Researcher: The target is bS6, a protein of the small ribosomal subunit, from the Microgenomates group. The site spans its β-sheet and an adjoining helix and loops.

Target sequence: MIILQLQKMSYNLTLVLKSTLNTEDRKKISQKVKSNFDKAKITQSDWGQKALAYPIKREASGVFINMDIETEERLKSDFEKTLNSDSNILRHLLIRTN

Starting minibinder, 83 residues: EEEEEEPEEPTEEAIAAFEEAAKKAGLDPAAIPVAGFRKNPNEYIISIYIRLKDGSTIRASSTDPDVSFGDLFEFAFEILKRQ

The predicted pose of the binder on its target:
């Protein structure tokens, strides 16, 4: 018996970027993040600059970008390492929703 | 080859940070499933990892040396409350 599986993985990713970044740099970062997904439906929501709920000495605010990601690919094992290597990304939150 | 960061046994500091962050978010810490806590000093990365009972996972990380476990838990809980 052949079982056809159409498996899609759902993720929600929140990025908090340095508030000092200009619009072009913010776009470059979001595009670089999206490039980690070859066949994904990504819906980006720009939440804008917000005061950090728990401010830290370096940054009292950040630019919040939210992405709903639907993909057939498993996340690459180095994906979060790539996010962590970018000093412009202050924090990220990755949720697998299915 | 891939190196996955596996959860380690939580320290007293991480447990206390989790409980305090849950209270500040208005959540009962006993009602929140907890998976693991991790700090990677070799890469100057602090991370949390939470596996929920429904099988979903939550991971939050920061490269800011001033960020604590409590800060990451509070960040994650505030975002979860919006969803």
């Amino acid at each position: 018996m052949i079982i056809l599986q159409l498996q899609k993985m759902s993720y929600n990713l929140t990025l908090v970027l340095k508030s000092t970044l200009n619009t072009e740099d913010r776009k470059k970062i979001s595009q670089k993040v999206k490039s980690n997904f070859d066949k994904a439906k990504i819906t980006q929501s720009d939440w804008g600059q917000k005061a950090l709920a728990y401010p830290i000495k370096r940054e009292a605010s950040g630019v919040f970008i939210n992405m709903d990601i639907e993909t057939e690919e498993r996340l690459k094992s180095d994906f979060e390492k790539t996010l962590n290597s970018d000093s412009n990304i202050l924090r990220h939150l990755l949720i697998r929703t299915n | 080859e891939e190196e996955e960061e596996e959860p380690e046994e939580p320290t007293e500091e991480a447990i206390a940070a989790f409980e305090e962050a849950a209270k500040k978010a208005g959540l009962d810490p006993a009602a929140i499933p907890v998976a693991g806590f991790r700090k990677n000093p070799n890469e100057y990365i602090i991370s949390i990892y939470i596996r929920l009972k429904d099988g979903s996972t939550i991971r939050a990380s920061s490269t800011d040396p001033d960020v604590s476990f409590g800060d990451l838990f509070e960040f994650a809980f505030e975002i979860l409350k919006r969803q």

Modeller: All the structures and outcomes here are computational, coming from prediction and not from an assay. Each mutant is compared with the reference, the best design so far.

Researcher: Binder Thr57, in the third strand, makes a backbone hydrogen bond with target Arg96. Which way, if any, would T57V move binding?

Modeller: Predicted binding stays about where it is, so the reference stands. Valine keeps the bond, which needs no particular side chain.

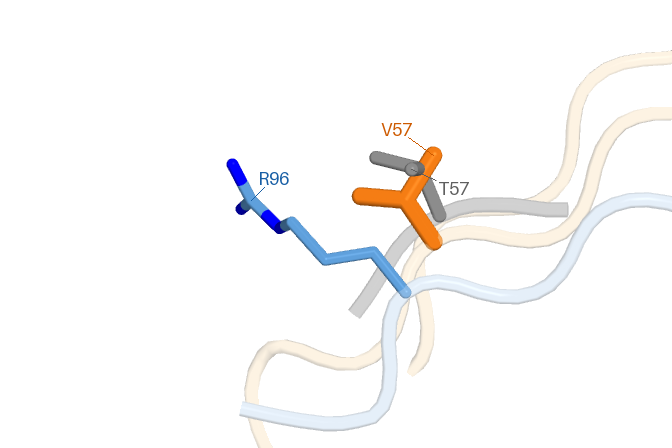
T57V beside target Arg96, with the old side chain gray, the new one orange and target residues blue. Each close-up shows one of several predicted models, with close polar atoms joined by dashes; the description keeps to bonds found in a majority of the models.

Researcher: Leu80, in the binder's second helix, grazes target Ile95. Does L80Y reduce affinity?

Modeller: Yes, predicted affinity falls, and the complex has no reliable pose. The aromatic ring may be too bulky here.

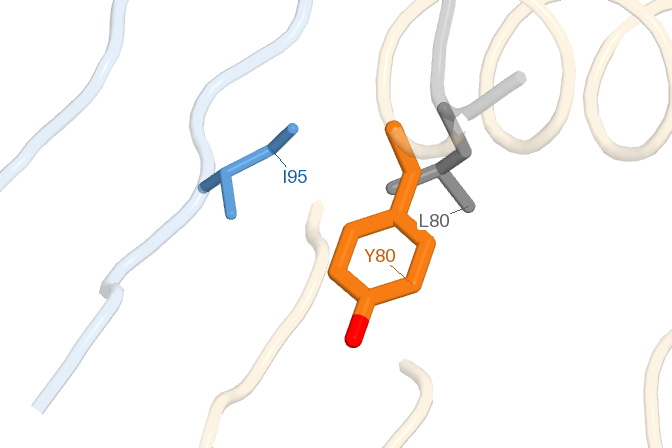
L80Y with target Ile95.

Researcher: Binder Ser61 pairs its backbone with target His92. What is the impact of S61H?

Modeller: Computed binding weakens sharply, with no dependable placement. A larger side chain may crowd the paired strands.

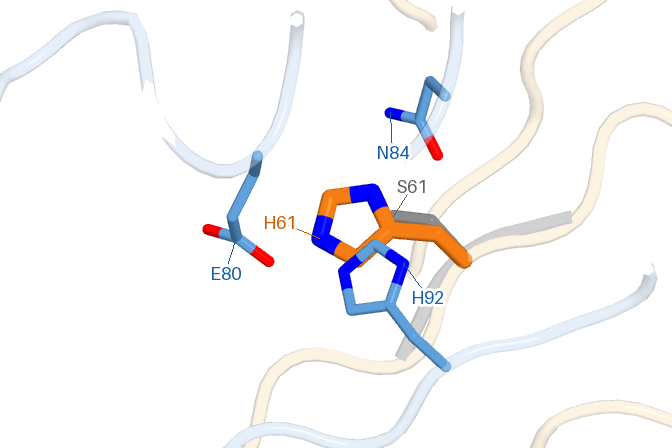
S61H overlaid on the reference pose, with target Glu80, Asn84 and His92.

Researcher: On the binder's strand, Ser56 brushes target Arg96 and Ile58 rests on target Ile95, while loop residue Thr63 meets target Asn84. With S56T, I58L and T63K, does binding drop?

Modeller: No, it is predicted to climb greatly, and this mutant becomes the reference. Thr56 contacts target Thr97, and Leu58 spans target Leu93 and Ile95. Lys63 keeps the Asn84 contact, pairs its backbone with target Leu90, and hydrogen-bonds to the backbone of target Leu83, Asn84, Asp86 and Ile89. Binder Ser62 switches from target Leu90 to Arg91, while binder Glu74 and Gln83 lose contacts. Lysine suits the exposed carbonyls at a helix end, though the substitutions share the credit.

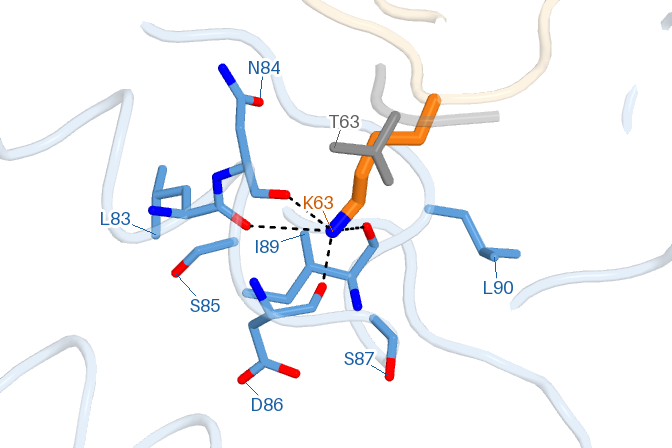
T63K with target Leu83, Asn84, Asp86, Ile89 and Leu90.

Researcher: Binder Gln83, the terminal residue, lightly touches target Asn12, Asp68 and Ile95. Where does Q83N take binding?

Modeller: Downward, in the prediction. Asparagine gains a hydrogen bond to target Asn12, so the contacts don't explain the decline.

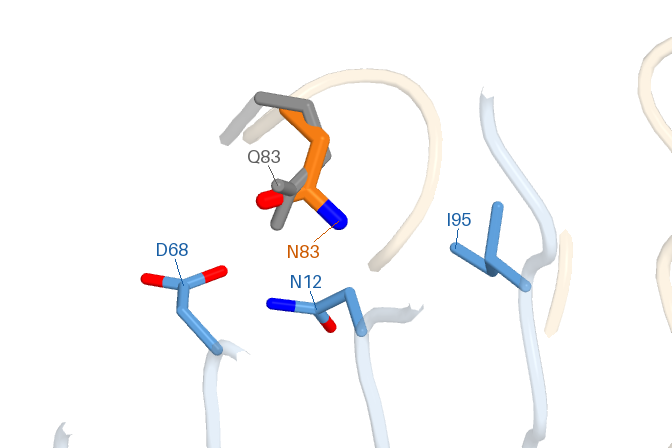
Q83N with target Asn12, Asp68 and Ile95.

Researcher: Binder Ser61 pairs with target His92, while binder Asp64 and Leu80 skim target Arg58 and Ile95, respectively. Do S61L, D64Y and L80W together reduce affinity?

Modeller: Yes, modelled affinity falls steeply, and the pose is uncertain. Extra bulk at binder positions 61 and 80 echoes the earlier losses, but no one substitution can be blamed.

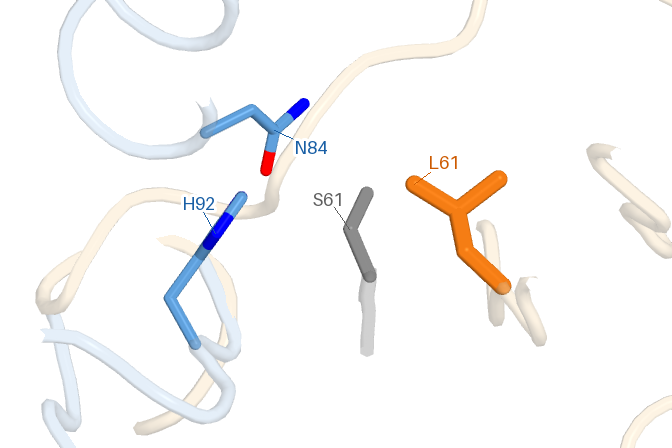
S61L overlaid on the reference pose, with target Asn84 and His92.

Researcher: Binder Leu58 covers target Leu93 and Ile95, Arg59 forms a salt bridge with target Glu80, and Lys63 caps the target helix. Binder Phe75 nestles against target Val16, Phe64, Arg91, His92 and Leu93. What do L58I, R59L, K63Q and F75I do?

Modeller: Predicted binding is much weaker, with no trustworthy pose. Two positive charges and an aromatic ring disappear together, and any of those losses could matter.

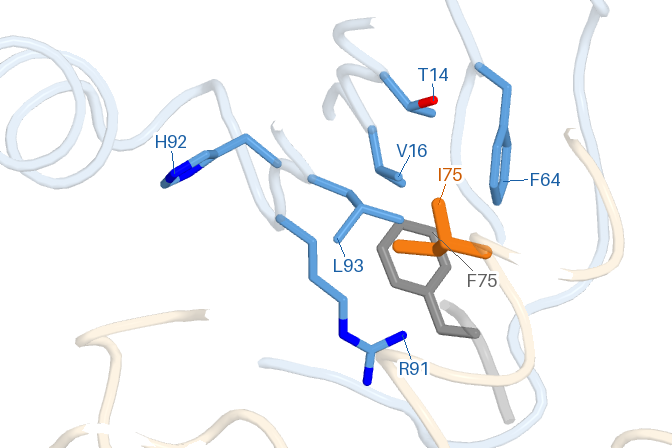
F75I with target Val16, Phe64, Arg91, His92 and Leu93.

Researcher: Binder Ala60 and Ala76 both touch target Leu93, beside the patch under Phe75. Does binding drop with A60T, F75W and A76L?

Modeller: Yes, the computed drop is large. Thr60 and Leu76 still touch target Leu93, and Thr60 adds a hydrogen bond to the target's His92 backbone, but Trp75 retains only target Arg91. Three enlarged side chains may overfill the space.

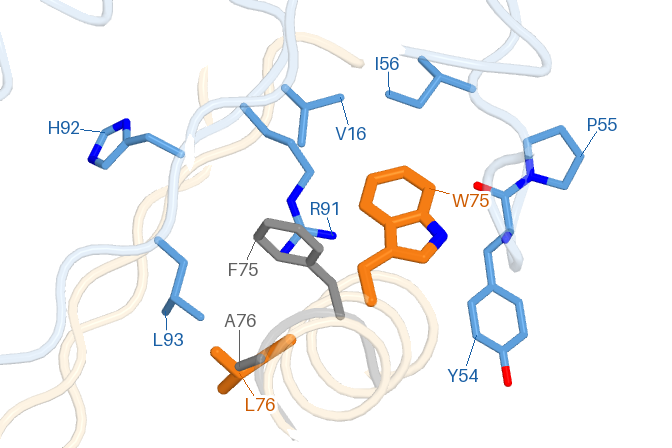
F75W and A76L with target Val16, Arg91, His92 and Leu93.

Researcher: In the binder's loops, Asp64 just reaches target Arg58, Val67 leans on target Tyr54, and Glu1 and Ser68 have no lasting contact. Which way do E1N, D64I, V67T and S68T move binding?

Modeller: Upward, as predicted, making this the reference. Ile64 settles against target Leu52, Leu90 and Arg91, while Thr67 only grazes Arg91 and binder Thr56 loosens from target Thr97. Asn1 and Thr68 stay clear. A hydrophobic side chain beside those leucines plausibly helps, but it is not tested alone.

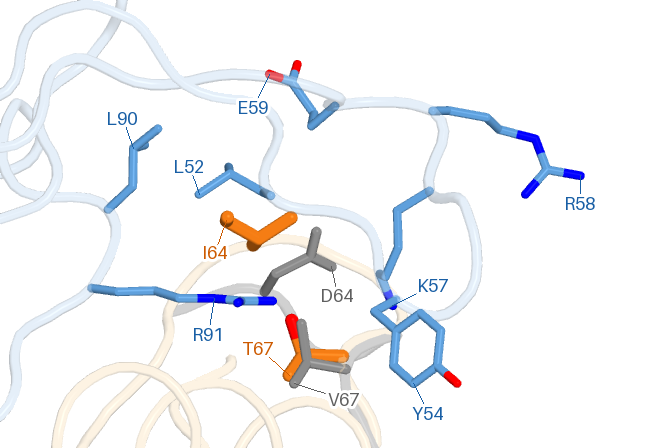
D64I and V67T with target Leu52, Tyr54, Arg58, Leu90 and Arg91.

Researcher: Binder Glu4 is off the interface, Ile45 touches target Asn84, Lys63 caps the target helix, and Gln83 now hydrogen-bonds to target Asn12. Do E4D, I45Q, K63E and Q83S reduce affinity?

Modeller: Yes, expected affinity is far lower. Gln45 keeps its contact and Ser83 has none. Glu63 trades the helix end for a salt bridge with target Lys57, and binder Ile64 leaves target Leu90 and Arg91. Carbonyl oxygens would repel a carboxylate, which may displace the loop.

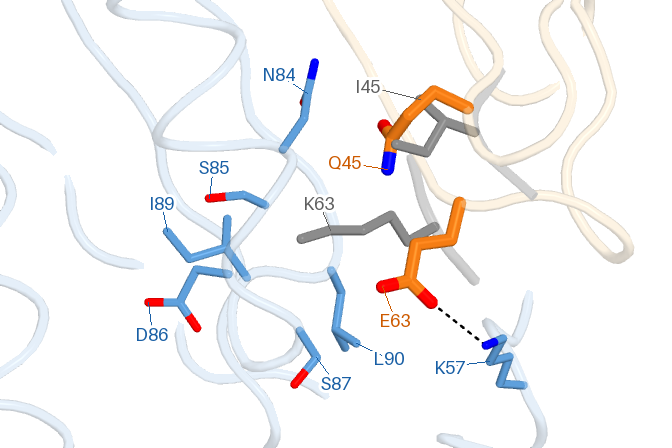
K63E and I45Q with target Lys57, Asn84, Asp86, Ile89 and Leu90.

Researcher: Binder Phe75 still covers the patch around target Val16 and Leu93. What is the impact of F75L alone?

Modeller: Modelled binding weakens greatly, and no pose is convincing. Being hydrophobic seems insufficient here. The ring's size and flat shape probably matter.

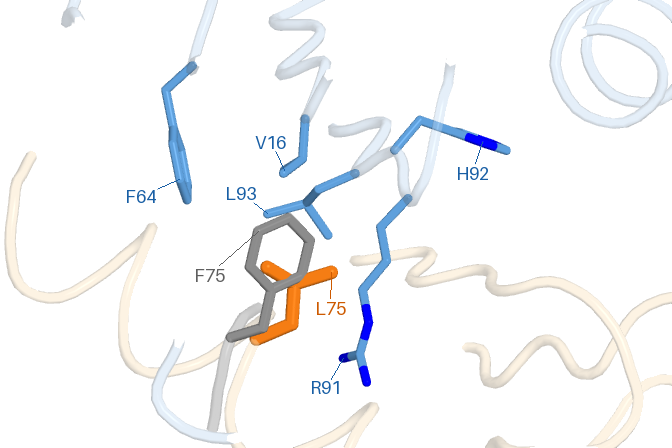
F75L with target Val16, Phe64, Arg91, His92 and Leu93.

Researcher: Binder Asp66 has no stable contact, Asp71 brushes target Tyr54 and Arg91, and Glu74 lies against that tyrosine. Does binding drop with D66E, D71E and E74R?

Modeller: Yes, predicted binding drops a long way. Glu71 contacts target Tyr54 and gains a salt bridge with target Arg91, while Glu66 and Arg74 make only glancing contact. Binder Lys63 loses its bond to target Leu83. A new salt bridge does not guarantee a better design.

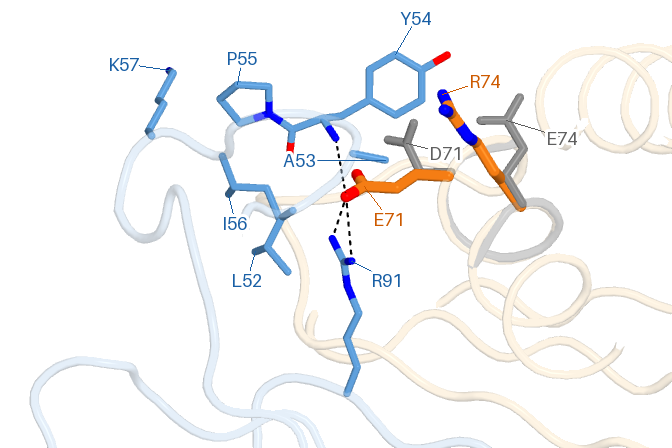
D71E and E74R with target Tyr54 and Arg91.

Researcher: Binder Thr56 skims target Ile95 through Thr97, Ile64 sits by target Leu52, Leu90 and Arg91, Phe75 fills its patch, and Gln83 bonds to target Asn12. Where do T56Q, I64R, F75S and Q83S take binding?

Modeller: Far downward in the prediction, leaving the placement unresolved. Losing the ring might suffice, given F75L, and Arg64 would also put positive charge near target Arg91.

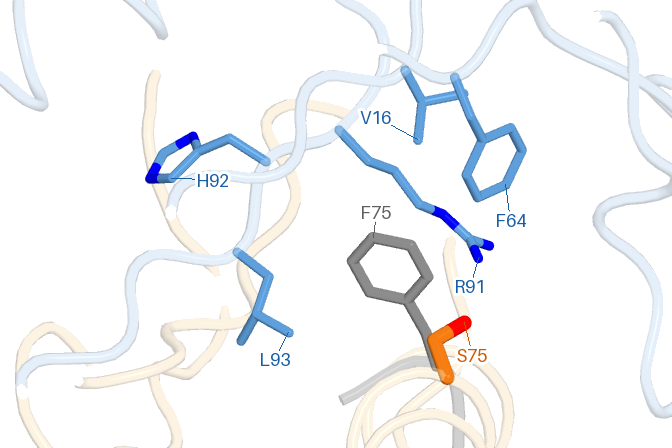
F75S overlaid on the reference pose, with target Val16, Phe64, Arg91, His92 and Leu93.

Researcher: Ala76, in the binder's helix, touches target Leu93. Does A76G reduce affinity?

Modeller: Yes, computed affinity falls heavily, without a reliable pose. Glycine removes the methyl group and may destabilize the helix that presents Phe75.

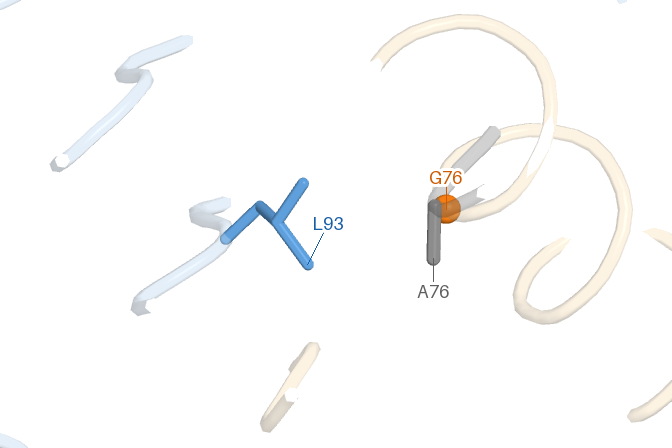
A76G with target Leu93.

Researcher: Ile79, on the same helix, contacts target Thr14, Trp47 and Leu93. What is the impact of I79T?

Modeller: Predicted binding strengthens, and this becomes the reference. Threonine keeps those contacts. Binder Leu80 now rests on target Ile95, Arg82 hydrogen-bonds to the backbone of target Trp47, and Gln83 lies against that tryptophan, although Ala76 loses its contact with target Leu93. The smaller side chain may let the helix end settle closer.

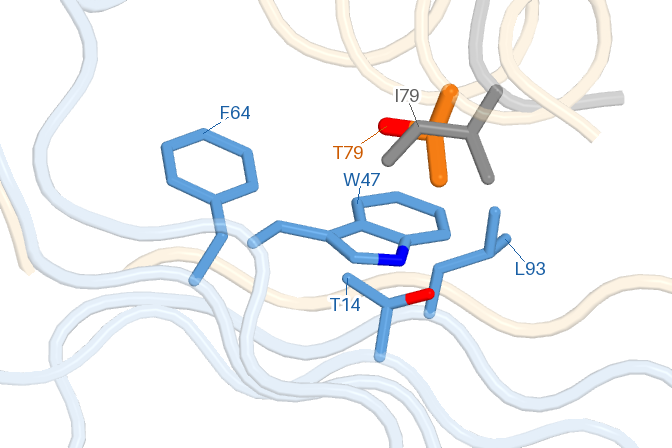
I79T with target Thr14, Trp47, Phe64 and Leu93.

Researcher: Binder Asp71 now rests against target Tyr54. Does binding drop with D71E alone?

Modeller: Yes, the modelled loss is large. Glu71 keeps that contact, and binder Asp66 and Glu74 gain others, but Ile64 parts from target Leu90 and Arg91, and Phe75 from target Phe64. With both Glu71 mutants faring poorly, the longer side chain may shift the binder out of its best fit.

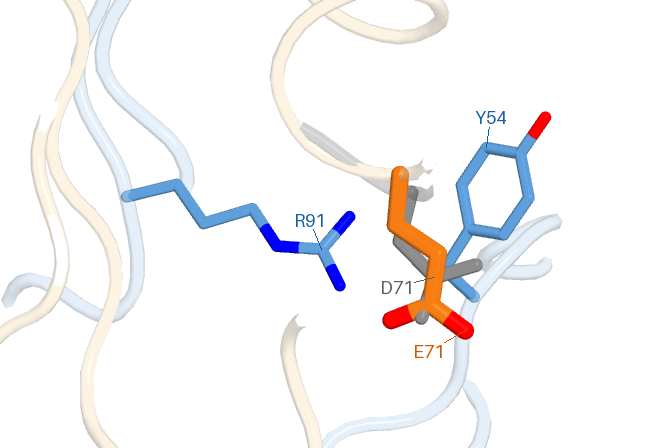
D71E with target Tyr54 and Arg91.

Researcher: Binder Arg59 forms a salt bridge with target Glu80 and pairs its backbone with target Leu94. Which way does R59F move binding?

Modeller: Steeply downward, by prediction. The backbone bond survives, but the Glu80 interaction goes. Binder Ser61 gains hydrogen bonds, while Ile64, Phe75 and Arg82 each lose contact. The charge pair probably helps seat the binder.

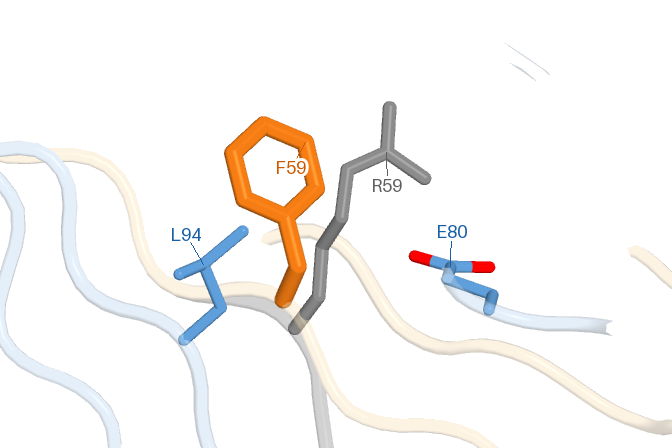
R59F with target Glu80 and Leu94.

Researcher: Binder Lys63 caps the target helix, Phe75 covers its patch, and Leu80 meets target Ile95. Do K63R, F75M and L80F reduce affinity?

Modeller: Yes, predicted affinity is far lower and the pose is doubtful. Earlier single substitutions at binder positions 75 and 80 also hurt, so this cannot show whether arginine could replace lysine.

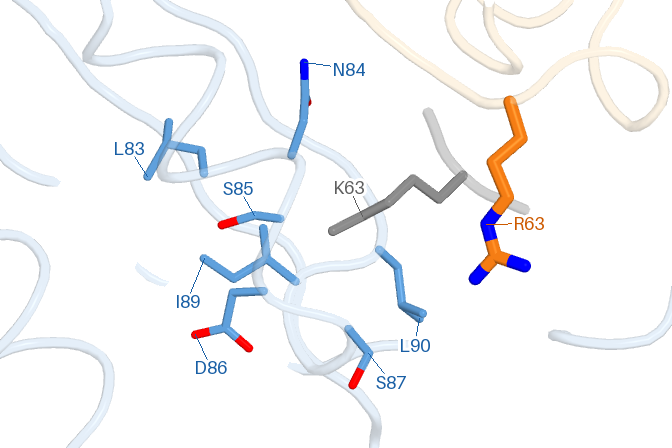
K63R overlaid on the reference pose, with target Leu83, Asn84, Asp86, Ile89 and Leu90.

Researcher: Which design comes out best overall?

Modeller: The I79T mutant, which also carries E1N, S56T, I58L, T63K, D64I, V67T and S68T. It is predicted to bind far better than the start, with a confidently modelled interface.

Final sequence: NEEEEEPEEPTEEAIAAFEEAAKKAGLDPAAIPVAGFRKNPNEYIISIYIRLKDGTTLRASSKIPDTTFGDLFEFAFETLKRQ

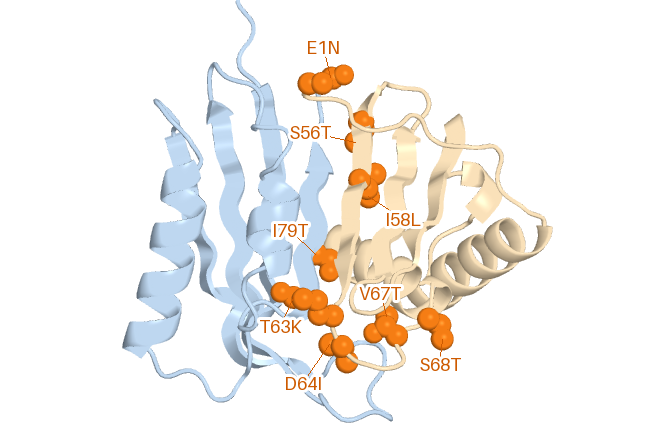
The final complex, with the target pale blue, the binder pale orange and side chains that differ from the start as orange spheres.

Researcher: What does this target want from a binder?

Modeller: The predictions favor a strand paired with the target's backbone at His92, Leu94 and Arg96. On that binder strand, they favor arginine at 59 facing target Glu80 and a small serine at 61, while 57 accepts threonine or valine. Leu58 against target Leu93 and Ile95, Lys63 at the target's helix end and Ile64 beside target Leu90 also belong to the favored design, though each arrives with other substitutions.

On the binder's helix, they favor phenylalanine at 75 over target Val16, Phe64 and Leu93, supported by Asp71, Ala76, Thr79 and Leu80, with Gln83 just beyond. They disfavor replacing that phenylalanine, adding bulk at 61 or 80, removing the positive charge at 59 or, less certainly, at 63, lengthening Asp71, shortening Gln83, and putting glycine at 76.